# Antibody Fv variants against a type II acyl carrier protein

The target was a type II acyl carrier protein from Actinomycetes.

Target sequence: MTQAPLDVRAQTARLVVEVVTEILPGVDPQLIGGKRHLKDLGADSVDRVEIIAALLDRTRVDAPMSDFSDLPDIDSLIDFLSGAPR

Starting Fv, numbered sequentially along each chain: VH: QVQLQQPGAELVKPGASVKLSCKASGYDFAYRIMNWVKQRPGQGLEWIGNIDAFNLRIHYNEKFKNKATLTVDTSSSTAYMQLSSLTSDDSAVYYCANLSSRSNYWGQGTLVTVSA VL: DIVMTQAAPSVPVTPGESVSISCRSSKSVLLNGIVNFLYWFLQRPGQSPQLLIYRASSRFSGVPDRFSGSGSGTAFTLRISRVEAEDVGVYYCLQTLSRPYTFGAGTKLELK

Predicted starting complex, target first:
Amino acid sequence: MTQAPLDVRAQTARLVVEVVTEILPGVDPQLIGGKRHLKDLGADSVDRVEIIAALLDRTRVDAPMSDFSDLPDIDSLIDFLSGAPR
Amino acid sequence: QVQLQQPGAELVKPGASVKLSCKASGYDFAYRIMNWVKQRPGQGLEWIGNIDAFNLRIHYNEKFKNKATLTVDTSSSTAYMQLSSLTSDDSAVYYCANLSSRSNYWGQGTLVTVSA
Amino acid sequence: DIVMTQAAPSVPVTPGESVSISCRSSKSVLLNGIVNFLYWFLQRPGQSPQLLIYRASSRFSGVPDRFSGSGSGTAFTLRISRVEAEDVGVYYCLQTLSRPYTFGAGTKLELK
């Protein structure tokens, strides 16, 4: 797995924070990351589908939603989005 | 608190162009999508298009593709829509809006009046 | 393009009564069998639209619980219980599953 350049990963991480706060506006942005899962921030399955759909659209990553079901945490989500082919 | 600030009115002549502004505050403009919506007097709402300030991608409703031009200036947190070749059909209120499920905000609208 | 149809252009109501406003889409607005990209807005006279309901059935923050949404896929209903004077205005549905985003034509709520 090729690691994404630092600028791309950092931009992707900031986009993830922004999309999550749009859909879950009560969440502290500093908690959006690391080894936390979106469900740990209060996201139910509907929230997660909406978040992933928005991220796929805005990053233009060509992947089915099912590729996201087994990602263990937000760091893995960021790594997947920043390293995936477009 | 999120605010989308638009000028209240613009009076323009047929055939001219006008550039409408929407200044955003209270969120990170560079990572969000701005939508534009038209409403003729006493009529319904029409989506014109949107611009994604993160990737600079623009989507137009085909009806407005040759009428509207969307741009952003992230350094001033301002979205713009230019309307060209104005006719009386372009007389309307134009809104900028964030249309996210839980972050849904509208400007107060700019009334554009096209009059000789 | 997805066409959004609100069959009733206006609905008269007596204060304190309940009313339902319908919206139909020409294609499903349900993503992955899970989320309906369907919104309900109220536009009061002289004001910008304000969001009432997102995801067909979720109330936006600060919206009174007398507003509720139901339906899925292609058929949706906004219910207003115990209508108040401040509820006067035009109600629009909006789909955002597919570009172009499309509004219904609106349903005007009028007090008798």

All structures and binding outcomes were computed predictions, and none came from an experiment.

## 1. H:p.Arg57Tyr/H:p.Ser103Ala

Predicted affinity was higher with H:p.Arg57Tyr/H:p.Ser103Ala (H: and L: mark the binder's heavy and light chains; target residues have no prefix). In CDR-H2, H:Arg57 had rested against the like-charged Arg60, and tyrosine kept that contact, presumably without the repulsion. In CDR-H3, H:Ala103 gave up the serine's hydrogen bond to the Glu22 backbone, while H:Ser100 gained a bond to Glu22. Neither replacement was isolated, and the pair became the reference, the design on which further variants were built.

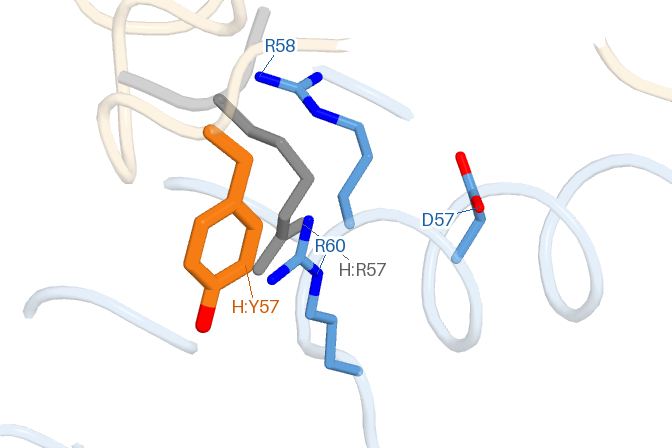
H:p.Arg57Tyr near target Asp57, Arg58 and Arg60, with the old side chain gray, the new one orange and the target blue. These views use one predicted model apiece and draw its polar contacts as dashes; the text goes by what most predictions agree on, which may be fewer bonds.

## 2. H:p.Phe54Leu

The modelled interface deteriorated with H:p.Phe54Leu. This CDR-H2 phenylalanine had covered Gln11 and Leu15, whereas leucine reached only Leu15. The broader ring probably suited this helical surface better, and it was retained.

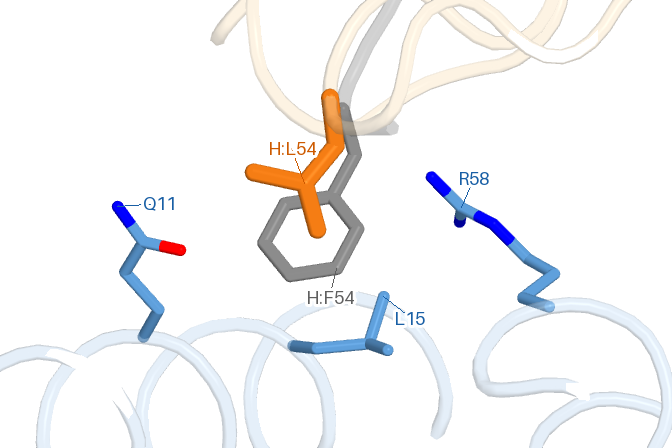
H:p.Phe54Leu near target Gln11, Leu15 and Arg58.

## 3. H:p.Ile33Tyr/H:p.Ser100Tyr

H:p.Ile33Tyr/H:p.Ser100Tyr was predicted to be harmful. In CDR-H1, H:Tyr33 preserved the contact with Arg58 and added a hydrogen bond to Asp57. H:Tyr100 still lay against Glu22 but lacked the serine's bond to it. That loss or the added bulk may have outweighed the gain, and neither replacement was kept.

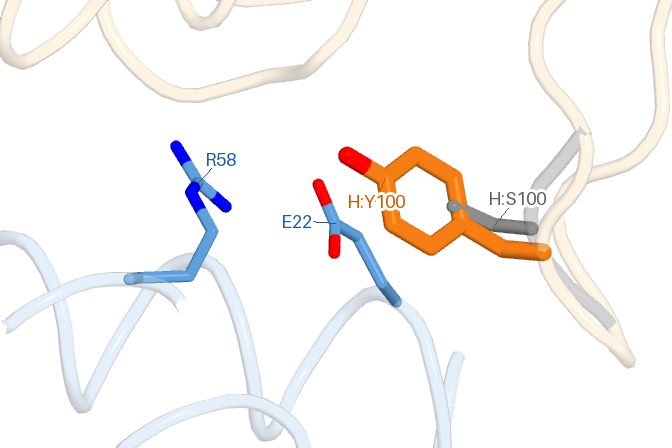
H:p.Ser100Tyr near target Glu22 and Arg58.

## 4. L:p.Ile34Ala

L:p.Ile34Ala was predicted to be harmless, but brought no clear gain. The CDR-L1 isoleucine had touched Val46 and Val49, and alanine touched only Val49. Neighboring L:Val35 also covered both valines, possibly making the lost contact dispensable. The reference was unchanged.

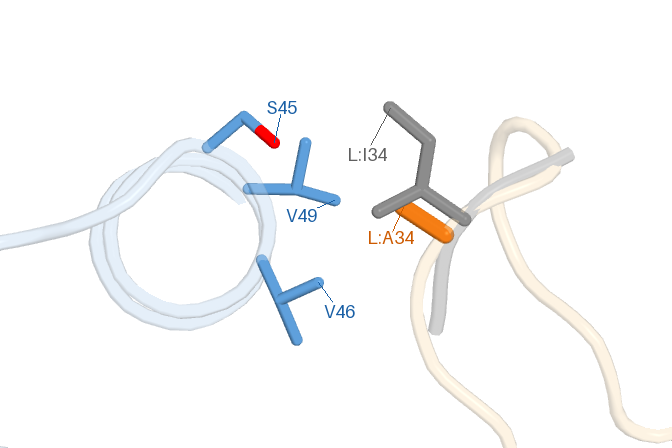
L:p.Ile34Ala near target Ser45, Val46 and Val49.

## 5. H:p.Asp52Thr

The predicted effect of H:p.Asp52Thr was negative. The CDR-H2 aspartate had formed a salt bridge with Arg58, while neutral threonine made no lasting contact with the target. Losing the charge pair was the likely cost, and aspartate stayed.

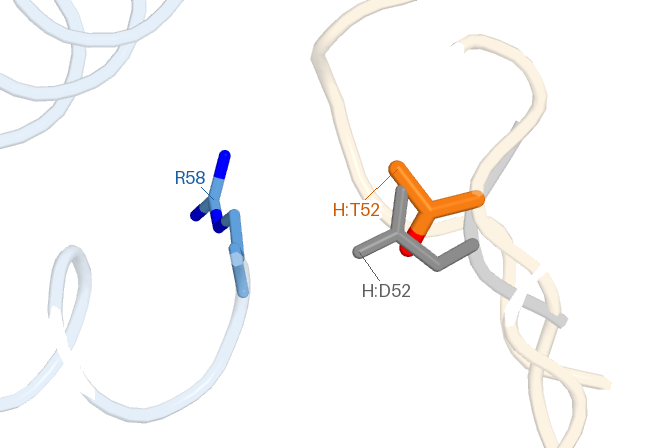
H:p.Asp52Thr near target Arg58.

## 6. H:p.Asn55Trp/L:p.Ile34Leu

With H:p.Asn55Trp/L:p.Ile34Leu, predicted affinity was lower. In CDR-H2, tryptophan maintained the asparagine's hydrogen bond to the Arg58 backbone and also reached Leu15. L:Leu34 added Ser45 to its contacts with Val46 and Val49, and L:Asn32 met Val49. These gains did not explain the decline, and the pair was dropped.

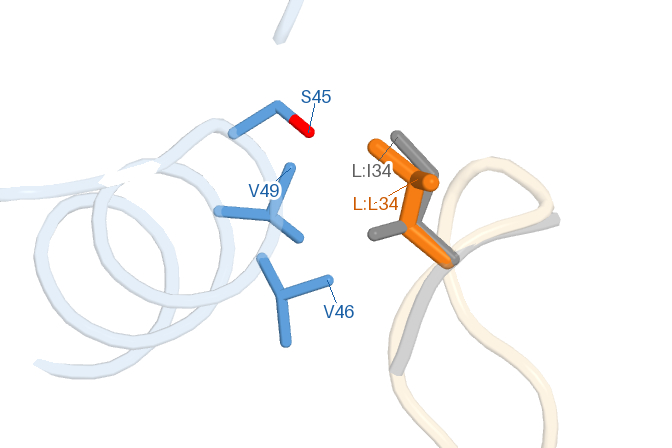
L:p.Ile34Leu near target Ser45, Val46 and Val49.

## 7. H:p.Ser100Arg

H:p.Ser100Arg improved the modelled interface. Serine had hydrogen-bonded to Glu22, whereas arginine formed a salt bridge with it and extended to Ile23 and Ala54. H:Ser101 exchanged its bond to Glu50 for contact with Ile23, and L:Leu31 lost contact with Val49. Favorable charge and longer reach apparently outweighed these losses and the proximity of positively charged Arg58. This variant became the reference.

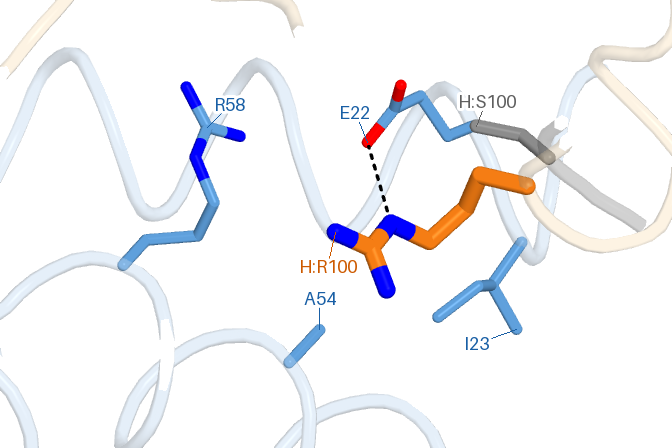
H:p.Ser100Arg near target Glu22, Ile23, Ala54 and Arg58.

## 8. H:p.Asp52Thr

On the new reference, H:p.Asp52Thr made predicted affinity much lower. Threonine again lost the hold on Arg58. H:Arg100 also lost its salt bridge to Glu22 and H:Ser101 left Ile23, although H:His59 gained a hydrogen bond to Arg60. The aspartate, which was retained, may have helped H:Arg100 sit near Arg58 by offsetting their shared positive charge.

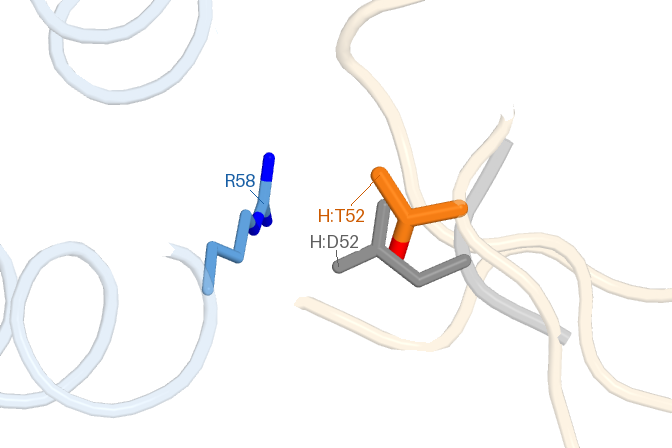
H:p.Asp52Thr near target Arg58.

## 9. H:p.Arg100Glu/H:p.Ala103Ser

H:p.Arg100Glu/H:p.Ala103Ser had a negative predicted effect. Glutamate put a like charge beside Glu22 in place of the salt bridge and no longer reached Ile23 or Ala54. H:Ser103 made a backbone hydrogen bond with Glu22, which alanine had only touched, and several surrounding contacts shifted. Charge reversal was a plausible cause, though it was not isolated. The reference stood.

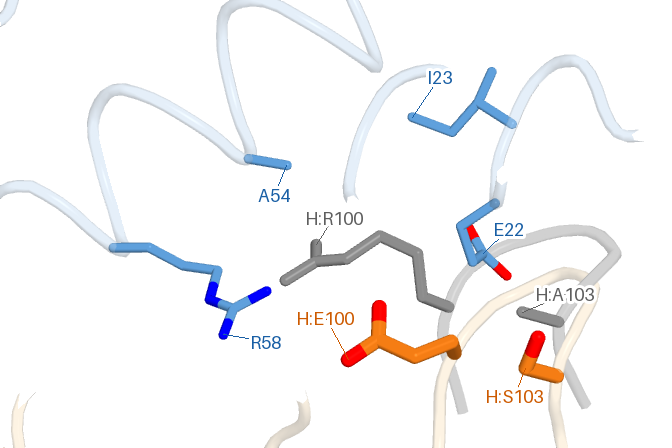
H:p.Arg100Glu/H:p.Ala103Ser near target Glu22, Ile23, Ala54 and Arg58.

## 10. H:p.Asp28Leu/H:p.Phe54Gly

The modelled interface deteriorated sharply with H:p.Asp28Leu/H:p.Phe54Gly. In CDR-H1, leucine lay against Glu18 in place of the aspartate's salt bridge to Arg14. Glycine gave up the ring's contacts with Gln11 and Leu15, and H:Tyr31 also left Leu15. Both replacements removed contacts with the same helix, so their shares of the loss were unresolved. Neither was carried forward.

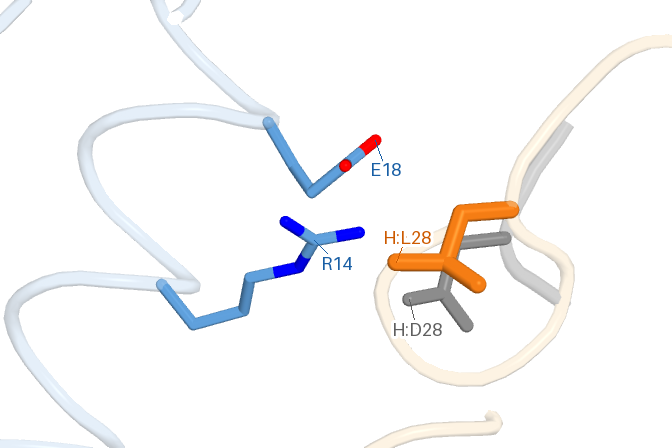
H:p.Asp28Leu near target Arg14 and Glu18.

## 11. L:p.Phe37Leu

Predicted affinity was about the same with L:p.Phe37Leu. Leucine took over the CDR-L1 ring's contact with Glu50, suggesting that aromaticity was not essential there. Nearby, L:Leu31 gained contact with Val49 and Ala53 and L:Asn32 with Val49, from which L:Ile34 withdrew. The reference kept phenylalanine.

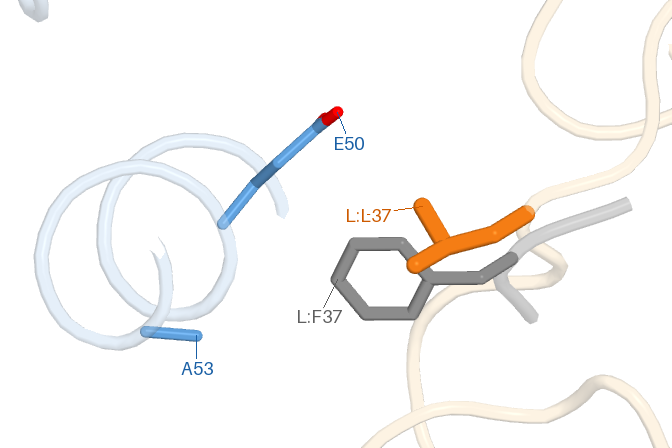
L:p.Phe37Leu near target Glu50 and Ala53.

## 12. H:p.Ser101Ile/L:p.Phe37Arg

H:p.Ser101Ile/L:p.Phe37Arg lowered predicted affinity. L:Arg37 turned the contact with Glu50 into a salt bridge. In CDR-H3, however, isoleucine only grazed Ile23 and Glu50, where serine had rested against Ile23, and H:Arg100 lost Ile23 and Ala54. Disturbance of this loop may have outweighed the new charge pair, though either replacement could have caused it. Both were discarded.

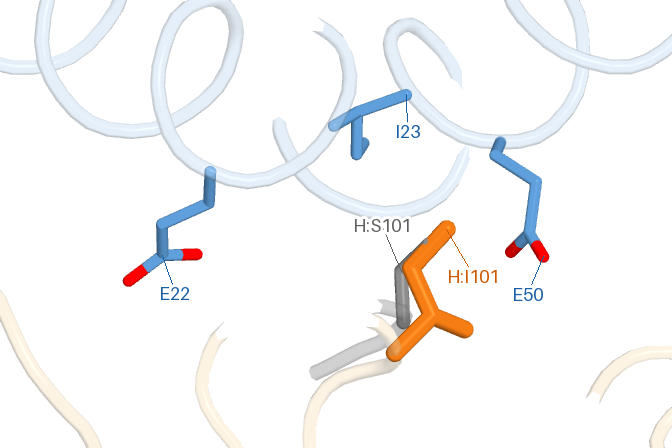
H:p.Ser101Ile near target Glu22, Ile23 and Glu50.

## 13. H:p.Asp52Glu/H:p.Arg100Thr

For H:p.Asp52Glu/H:p.Arg100Thr, the predicted effect was strongly negative. Glutamate preserved the salt bridge to Arg58. Threonine still touched Glu22 but lost the salt bridge and the reach to Ile23 and Ala54. New interactions of H:Ser101 with Glu50 and H:Arg102 with Asp47 did not compensate. The contacts pointed to the missing arginine, although the longer acid might also have fitted poorly. The reference was retained.

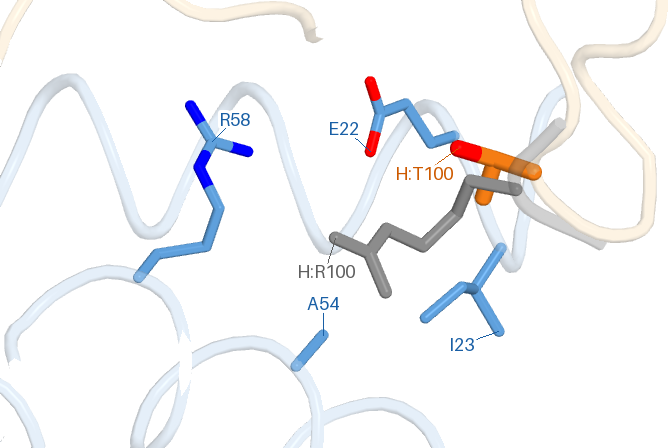
H:p.Arg100Thr near target Glu22, Ile23, Ala54 and Arg58.

## 14. L:p.Leu31Ile

L:p.Leu31Ile was predicted to be harmful and was not adopted. The CDR-L1 leucine had brushed Val49, Ala53 and Met65, and isoleucine brushed only Val49, while H:Ser101 regained its bond to Glu50. Such faint contacts offered little explanation for the decline.

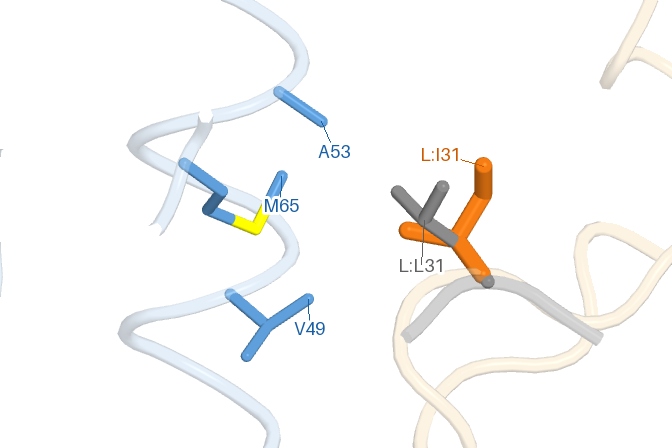
L:p.Leu31Ile near target Val49, Ala53 and Met65.

## 15. H:p.Tyr31Leu

The predicted effect of H:p.Tyr31Leu was roughly neutral. At this CDR-H1 position, leucine lost Leu15 but kept the contacts with Arg14 and Glu18 and the backbone hydrogen bond with Arg58. New hydrogen bonds from H:Tyr57 to Arg60 and H:Ser101 to Glu50 may have offset the loss. Tyrosine remained in the reference.

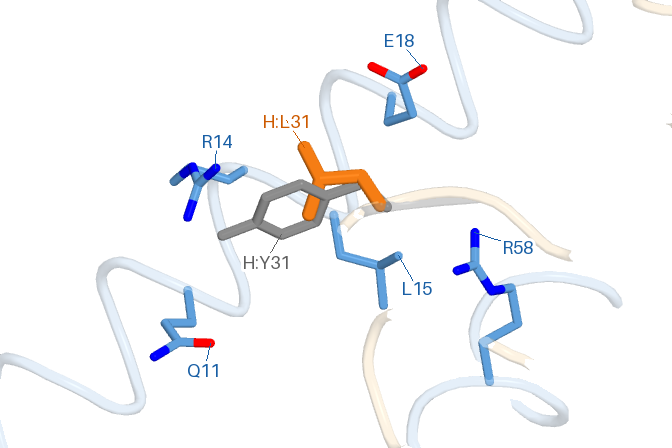
H:p.Tyr31Leu near target Gln11, Arg14, Leu15, Glu18 and Arg58.

## Final design and target preferences

The best design was variant 7, carrying H:p.Arg57Tyr/H:p.Ser100Arg/H:p.Ser103Ala. Its predicted affinity was far higher than at the start, and its interface was modelled with confidence.

Final sequence: VH: QVQLQQPGAELVKPGASVKLSCKASGYDFAYRIMNWVKQRPGQGLEWIGNIDAFNLYIHYNEKFKNKATLTVDTSSSTAYMQLSSLTSDDSAVYYCANLRSRANYWGQGTLVTVSA VL: DIVMTQAAPSVPVTPGESVSISCRSSKSVLLNGIVNFLYWFLQRPGQSPQLLIYRASSRFSGVPDRFSGSGSGTAFTLRISRVEAEDVGVYYCLQTLSRPYTFGAGTKLELK

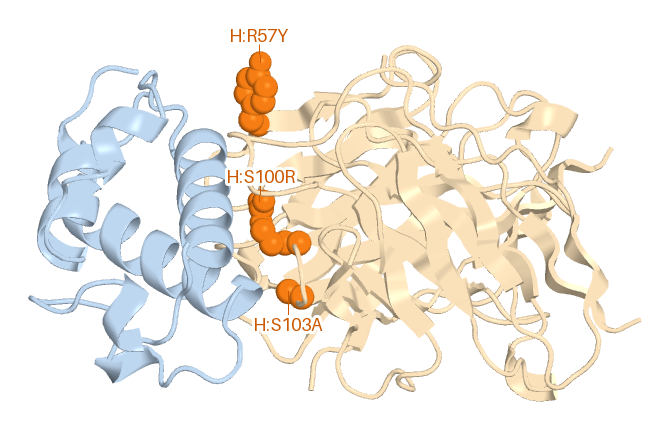
The final complex, with the target pale blue, the binder pale orange and side chains differing from the start as orange spheres.

The predictions favored complementary charges at Glu22 and Arg58, supplied by a long, basic H:Arg100 that also reached Ile23 and Ala54, and an acidic H:Asp52. They also favored the ring of H:Phe54 over Gln11 and Leu15. Uncharged H:Tyr57 beside Arg60 was supported only together with H:Ala103, and H:Asp28 opposite Arg14 was likewise never tested alone. H:Arg32, L:Arg55 and L:Arg99, none of them varied, paired with the acidic residues Glu18, Glu22, Asp47, Glu50 and Asp57.

Smaller nonpolar side chains were tolerated at H:Tyr31, L:Ile34 and L:Phe37, whereas L:Leu31 was better left alone. The predictions argued against removing the charge at H:Asp52, shrinking H:Phe54 or giving up H:Arg100. Extra contacts from bulkier side chains were not in themselves a sign of higher predicted affinity.